Scientist: The target is a carrier domain-containing protein from Entotheonella factor: MTIRETVLHYLAEVVTDYASFRLPDDVTDATKLDAFWLDSVVYTAFISRLEEALGYIPPSILEGPLFPETIGDLVGIYEGAVKE

The starting design is a 94-residue minibinder: SDFERYLNKALLEFVRELKQIFKEQGIKTSIDDIIEVANILFGKKIEDGEIDEEDVQEVLKKFGFDNVDDAEEILELLEDAFENFIELIEEFLQ

Predicted structure:
């Protein structure tokens, strides 16, 4: 799977598991992440599952003031970090 | 909110530290169980102000890990993790 496909797969999984919510069919890179995780537990589960699947967490996710606003922002962060 | 965003980063780091503690103690568990353990421990710390060895043993027993060798060592590592969590939150509040 591509990084984008992996991100979307685990996003759909955690919103189902923790919120009993189905990811909308019409999500795009412009879709805002605020619509999907409402608390720190769901966010932590999502990033932790991505770490297990991808083998890394981008430093900007762990540190600093960067907070991705959209699916595209998040995917871009993960794609940028793959170089190391 | 801004506080929630910083809480997300701090909680993620705490869960990663807890995962490492369990790995070092030979405790095999899922990430979902580690998150549940973290939630229980934070609840006890907020309610009681402190966590002791009995709290650690109680939480581990609830998840079937009552044969760990040293709850005191786990508690010490947990206190370090709580200190790190508090430091991250304090950076936001400055």
């Amino acid at each position: 799977m591509t990084i984008r496909e992996t991100v979307l797969h685990y996003l759909a999984e955690v919103v189902t598991d923790y919120a009993s919510f189905r990811l909308p069919d019409d999500v795009t890179d412009a879709t805002k992440l605020d619509a999907f995780w409402l608390d720190s537990v769901v966010y932590t589960a999502f990033i932790s599952r991505l770490e297990e699947a991808l083998g890394y967490i981008p430093p900007s996710i762990l540190e600093g003031p960067l907070f991705p606003e959209t699916i595209g922002d998040l995917v871009g962060i993960y794609e940028g970090a793959v170089k190391e | 909110s801004d506080f929630e965003r910083y809480l997300n980063k701090a909680l993620l780091e705490f869960v990663r530290e807890l995962k490492q503690i369990f790995k070092e103690q030979g405790i095999k568990t899922s990430i979902d169980d580690i998150i549940e353990v973290a939630n229980i421990l934070f609840g006890k710390k907020i309610e009681d102000g402190e966590i002791d060895e009995e709290d650690v043993q109680e939480v581990l027993k609830k998840f079937g890990f009552d044969n760990v060798d040293d709850a005191e060592e786990i508690l010490e590592l947990l206190e370090d993790a709580f200190e790190n969590f508090i430091e991250l939150i304090e950076e936001f509040l400055q």

How does it sit on the target?

Colleague: All structures and binding outcomes here are computed, not measured. The binder's first helix lays Leu7, Asn8, Leu11, Leu12 and Val15 along the target helix around Ser40 to Ile47, while its Lys9 hydrogen-bonds to the backbone of target Ile61 and Gly64. From the second helix, Ile31 and Ile35 add packing, and Asp32 reaches target Tyr18 and Arg49.

Scientist: What does N8K do in the first helix?

Colleague: It ranks higher and becomes the baseline. Asn8 hydrogen-bonds to target Ser40. Lysine trades that for a bond to the backbone of target Leu38, still rests against Ser40 and Tyr43, and adds Phe67. Its length probably lets it lie along the aromatic rings while its amine reaches the loop.

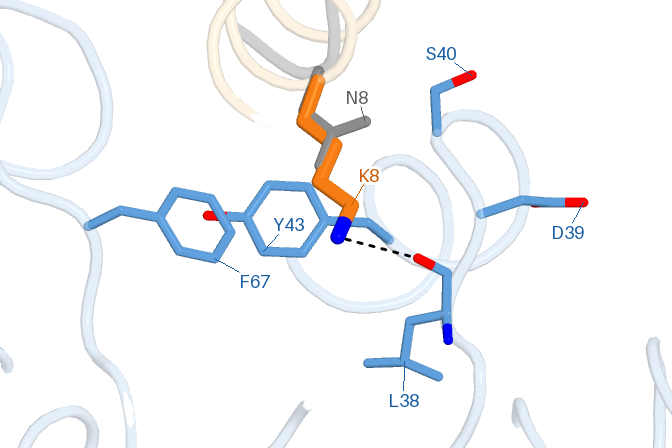
N8K, with the old side chain gray, the new one orange, and target Leu38, Asp39, Ser40, Tyr43 and Phe67 blue. In every panel, a dashed line is a polar contact in that particular model; a bond that most other predictions lack is treated as absent in the text.

Scientist: And D32S, in the second helix?

Colleague: Computed binding goes down sharply. Asp32 forms a salt bridge with target Arg49, whereas the serine variant has no reliable placement on the target. Losing the negative charge is a plausible cause.

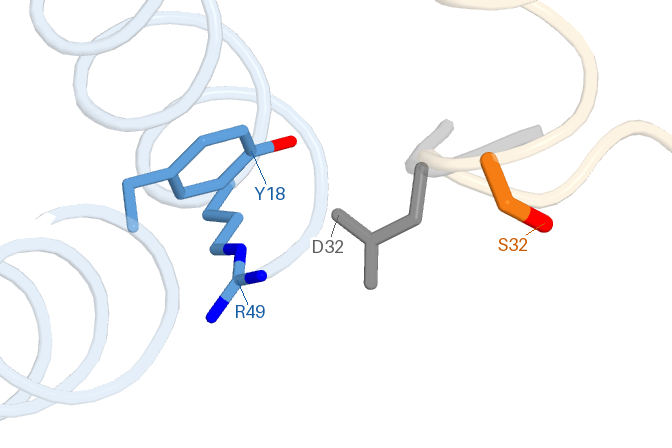
D32S laid onto the earlier design's pose, beside target Tyr18 and Arg49.

Scientist: What about D32T?

Colleague: It ranks far lower. Threonine only grazes target Tyr18 and Arg49, so a hydroxyl seems a poor replacement for the carboxylate. Binder Lys9 also loses its backbone bonds to target Ser60 and Leu66.

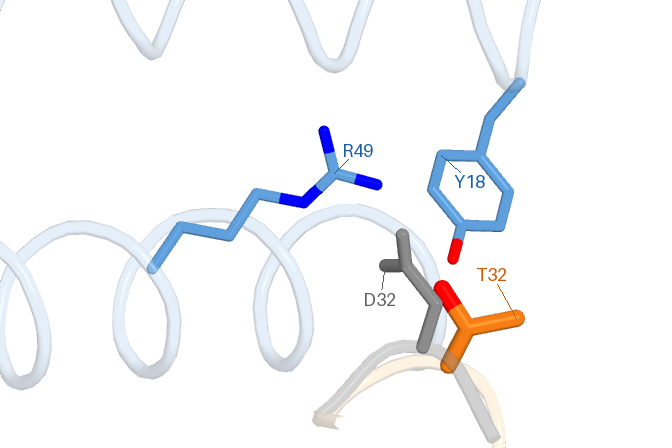
D32T with target Tyr18 and Arg49.

Scientist: How does R5L fare, early in the first helix?

Colleague: It is predicted to be neutral, so Arg5 stays. Arginine leans on target Phe67, and leucine shifts to Pro65 and Leu66. That new packing may be offset by losses nearby: binder Lys8 leaves target Phe67, and Lys9 gives up its bonds to target Ser60 and Leu66.

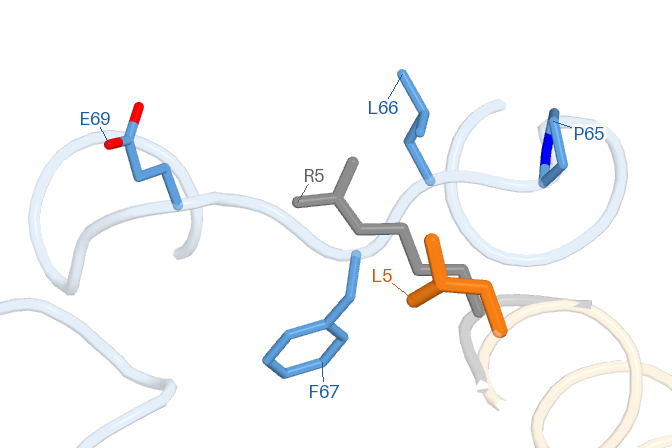
R5L near target Pro65, Leu66, Phe67 and Glu69.

Scientist: What happens with K8M?

Colleague: It underperforms the baseline in silico. Methionine preserves the packing against target Ser40, Tyr43 and Phe67 but cannot donate the hydrogen bond to Leu38, and binder Leu7 loses touch with target Ser40. This suggests that lysine's amine contributes something beyond its carbon chain.

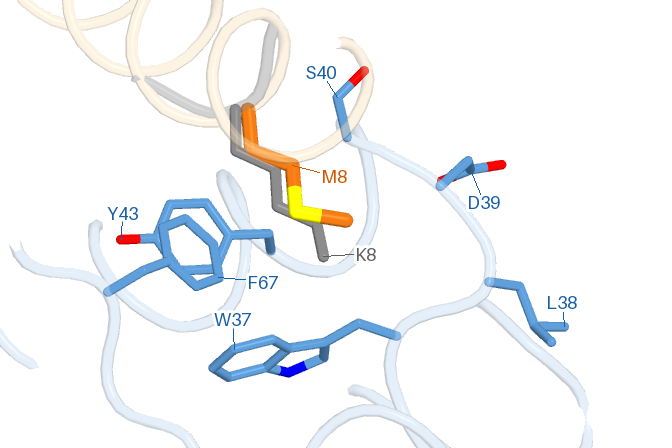
K8M among target Trp37, Leu38, Ser40, Tyr43 and Phe67.

Scientist: And an aromatic ring there, K8Y?

Colleague: That ranks lower. Tyrosine touches target Asp39, Ser40, Tyr43 and Phe67, and binder Lys9 and Ile35 gain contacts too. The bond to target Leu38 is gone, however, and the extra contacts apparently do not compensate.

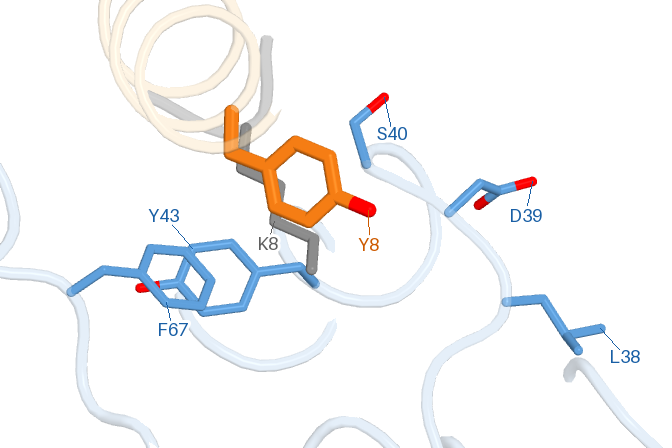
K8Y with target Leu38, Asp39, Ser40, Tyr43 and Phe67.

Scientist: What does K8I give?

Colleague: A large drop in computed binding. Isoleucine still meets target Ser40, Tyr43 and Phe67 but lacks the Leu38 bond, and binder Lys9 loses its bonds to target Glu63 and Leu66. The short, branched side chain may shift how the helix sits.

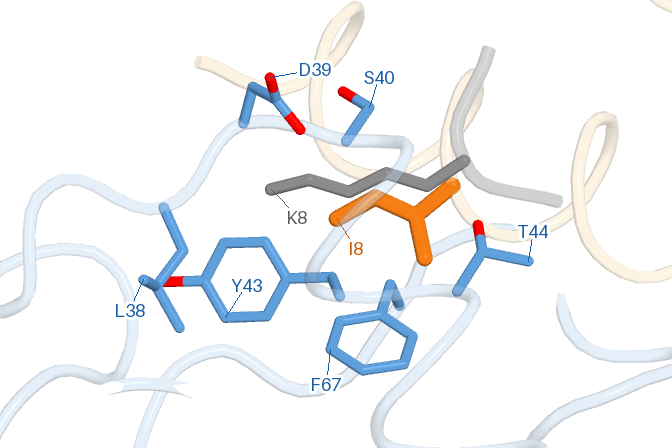
K8I beside target Leu38, Ser40, Tyr43, Thr44 and Phe67.

Scientist: How about K8R, which keeps the charge?

Colleague: It is predicted to be deleterious, and Lys8 stays. Arginine retains the bond to target Leu38 but loses Phe67, while binder Lys9 loses its bonds to target Ser60, Glu63 and Leu66. Charge alone seems insufficient, since lysine supplies both the backbone bond and the Phe67 contact.

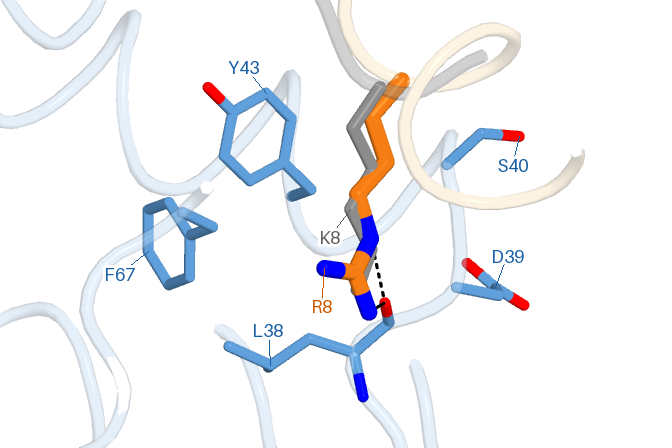
K8R with target Leu38, Asp39, Ser40, Tyr43 and Phe67.

Scientist: What does the neighbouring substitution K9E do?

Colleague: It ranks far lower. Lys9 hydrogen-bonds to the backbone of target Ser60, Glu63, Gly64 and Leu66, and with glutamate no convincing complex emerges. Backbone carbonyl oxygens suit a positive donor, so a carboxylate would probably be repelled.

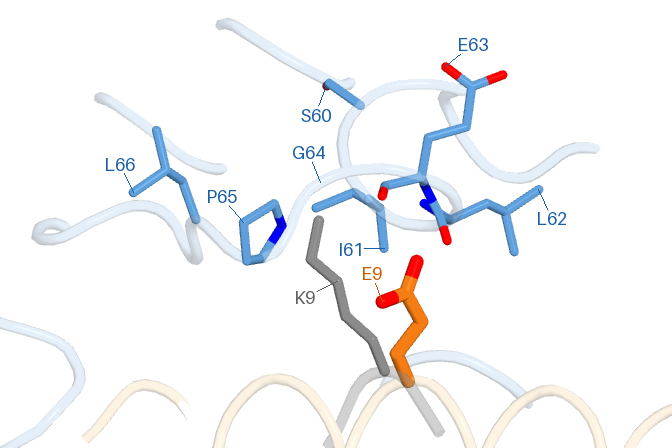
K9E beside the target stretch from Ser60 to Leu66.

Scientist: And I35V, in the second helix?

Colleague: Computed binding is essentially unchanged, so the baseline keeps Ile35. The contact moves from target Ala45 to Thr44. Elsewhere, binder Lys9 gains a bond to target Ile61, and binder Leu11 loses target Val41. A slightly smaller hydrophobic residue appears tolerable here.

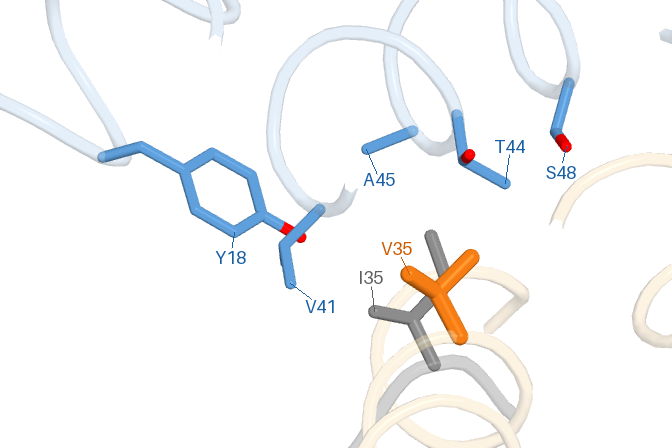
I35V with target Tyr18, Val41, Thr44, Ala45 and Ser48.

Scientist: The next step is L12K, in the first helix. How does it compare?

Colleague: It underperforms heavily in silico. Leu12 nestles against target Thr44, Ile47 and Leu62, while the lysine variant cannot be placed with confidence. Burying a charge on that largely nonpolar patch is probably costly.

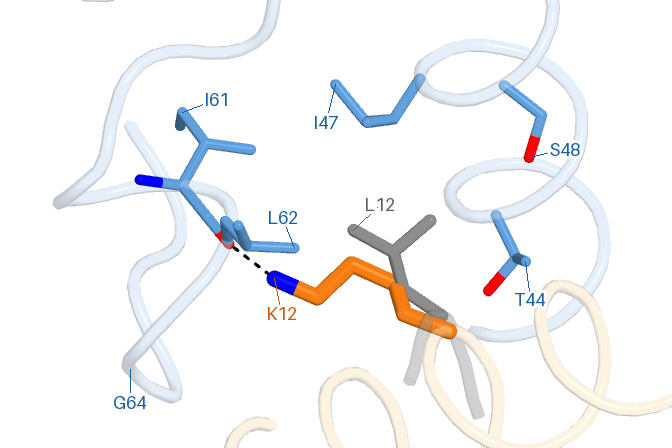
L12K near target Thr44, Ile47, Ile61 and Leu62.

Scientist: What comes of I31H, in the second helix?

Colleague: Computed binding falls steeply. Ile31 lies against target Ser48 and Glu52. Histidine instead bonds to the backbone of target Val41 and Ala45 and touches Thr44 and Ala45. Binder Ile35 moves from target Ala45 to Val41, and binder Asp32 loses its salt bridge. The new bonds seem to come at the price of displacing this helix.

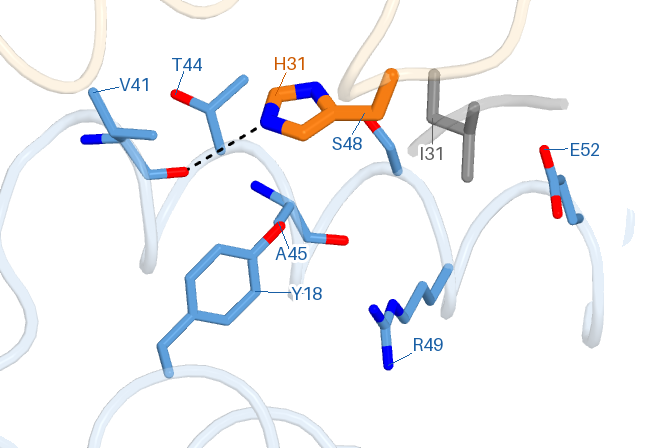
I31H among target Val41, Thr44, Ala45, Ser48, Arg49 and Glu52.

Scientist: And D32V?

Colleague: It is predicted to be strongly deleterious. Valine cannot form the salt bridge to target Arg49, and the binder's position becomes uncertain. With serine and threonine also far behind, the carboxylate looks like the important feature.

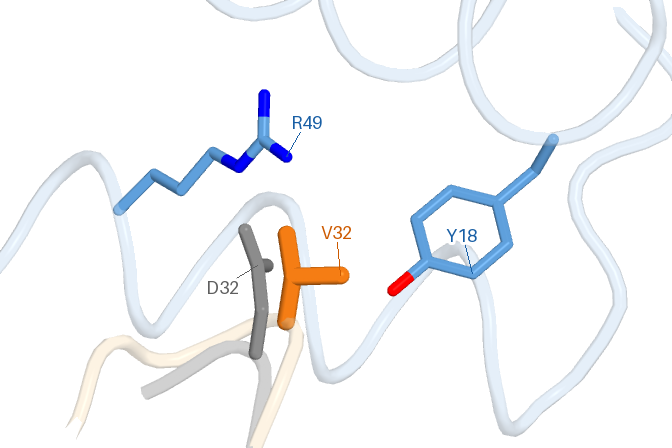
D32V with target Tyr18 and Arg49.

Scientist: Where does I35T land?

Colleague: It ranks lower than the baseline. Threonine contacts target Val41 and Thr44 in place of Ala45, with the same changes at binder Lys9 and Leu11 that valine brings. Threonine and valine are similar in shape, so a hydroxyl in nonpolar surroundings is the likely penalty.

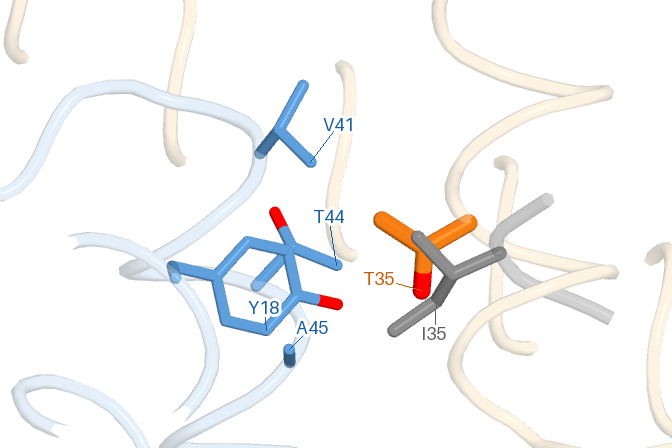
I35T beside target Tyr18, Val41, Thr44 and Ala45.

Scientist: What about F14I, in the first helix?

Colleague: It outperforms the baseline in silico and is carried forward with N8K. Neither side chain makes steady contact with the target. Binder Lys9 gains a bond to target Ile61 and packing against Gly64 and Pro65, while binder Leu12 loses target Thr44 and binder Asp32 loses its salt bridge. Altered packing within the binder may be responsible, but the contacts do not explain the gain.

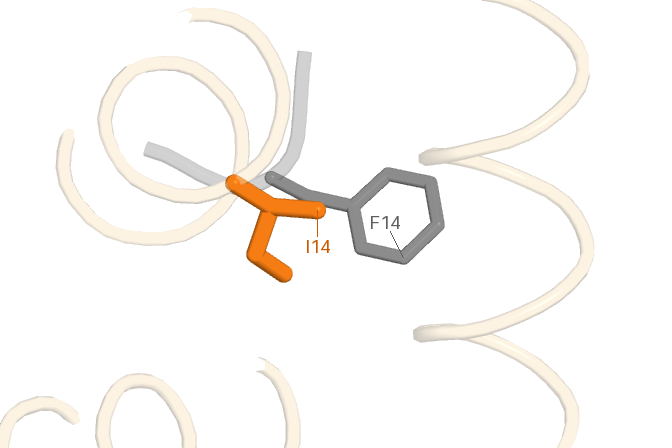
F14I, with no target residue close enough to be drawn.

Scientist: How does L12D do on that baseline?

Colleague: It ranks far lower. Leu12 now touches target Ile47 and Leu62, and aspartate leaves the binder without a dependable pose. This patch appears to disfavor a charge of either sign.

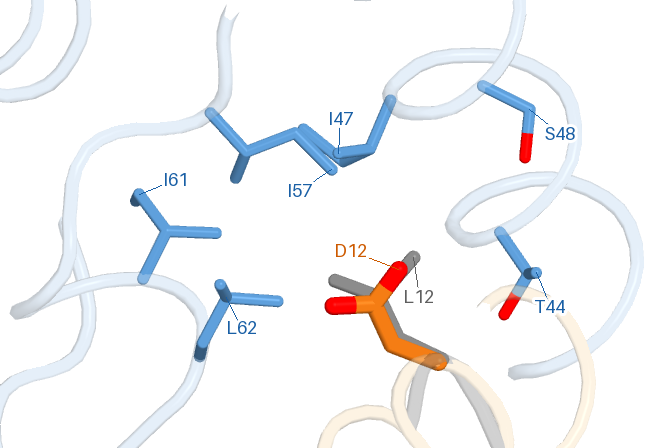
L12D laid onto the earlier design's pose, near target Thr44, Ile47, Ile57, Ile61 and Leu62.

Scientist: And K8Q?

Colleague: Computed binding goes down by a wide margin. Glutamine keeps target Ser40 and Tyr43 but loses Asp39, Phe67 and the Leu38 bond. Contacts also shift at binder Lys9 and Ile35, and a new bond from binder Glu4 to the backbone of target Ser40 does not rescue it. The neutral amide probably lacks lysine's reach.

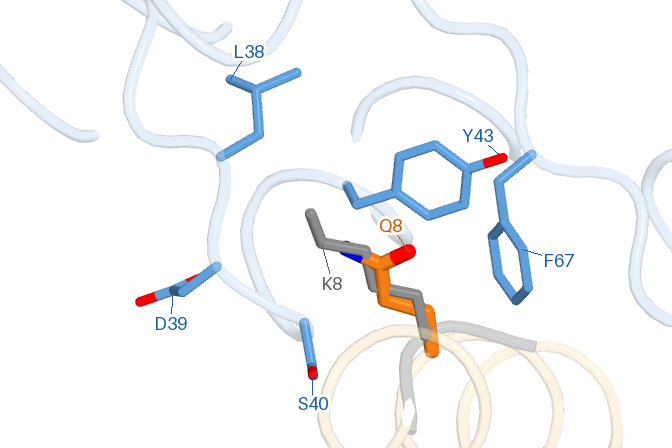
K8Q with target Leu38, Asp39, Ser40, Tyr43 and Phe67.

Scientist: What is the effect of L12V?

Colleague: It is predicted to be beneficial and joins the baseline. Valine keeps target Ile47, gives up Leu62, and picks up Tyr43 and Thr44. Binder Lys9 now touches target Glu63 without bonding to it and loses its packing against Gly64 and Pro65. The smaller hydrophobic side chain may let the binder and target helices fit together more snugly.

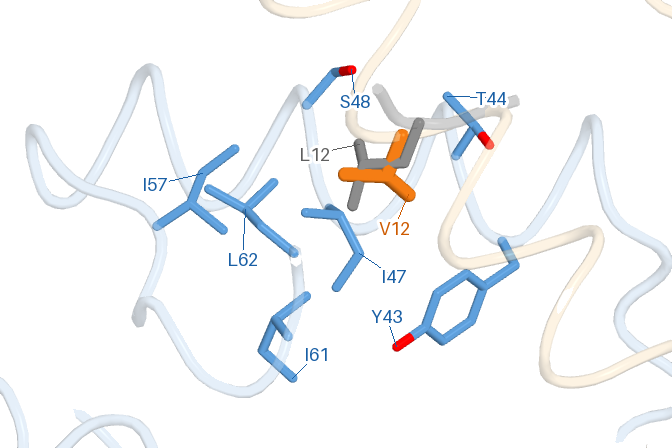
L12V among target Tyr43, Thr44, Ile47 and Leu62.

Scientist: And V12K from there?

Colleague: It underperforms badly in silico, so Val12 stays. Valine's fit against target Tyr43, Thr44 and Ile47 gives way to a complex with no trustworthy arrangement, again suggesting that a buried charge is unwelcome.

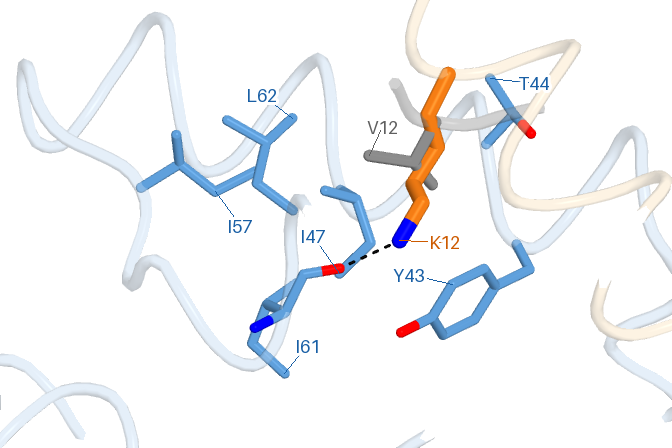
V12K near target Tyr43, Thr44, Ile47 and Leu62.

Scientist: Which design is best overall?

Colleague: The one carrying N8K, L12V and F14I, which ranks far higher than the start and has a confidently predicted interface: SDFERYLKKALVEIVRELKQIFKEQGIKTSIDDIIEVANILFGKKIEDGEIDEEDVQEVLKKFGFDNVDDAEEILELLEDAFENFIELIEEFLQ

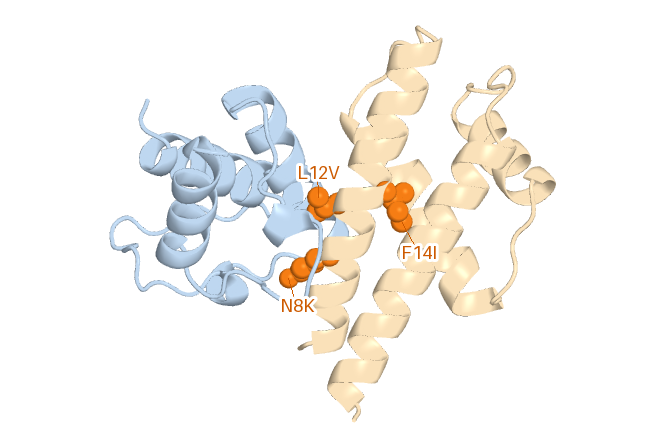
The final complex, with the target pale blue, the binder pale orange, and the side chains changed by N8K, L12V and F14I as orange spheres.

Scientist: So what does this target want from a binder?

Colleague: The predictions favor a nonpolar face against target Val41, Tyr43, Thr44, Ala45 and Ile47, supplied by binder Leu11, Val12, Val15 and Ile35, with Ile31 alongside on target Ser48. Valine is preferred to leucine at position 12, while position 35 accepts isoleucine or valine. Away from the interface, isoleucine is favored over phenylalanine at 14.

They also favor two binder lysines that bond to the target's backbone. Lys8 reaches target Leu38 while lying against Tyr43 and Phe67, and Lys9 engages target Ser60, Ile61, Gly64 and Leu66. Binder position 32 favors aspartate, although its final partner is target Tyr18, so the Arg49 salt bridge itself seems dispensable.

The predictions argue against a charge at binder position 12, an acid at 9, histidine at 31, threonine at 35, removing the carboxylate at 32, and replacing Lys8, even with arginine.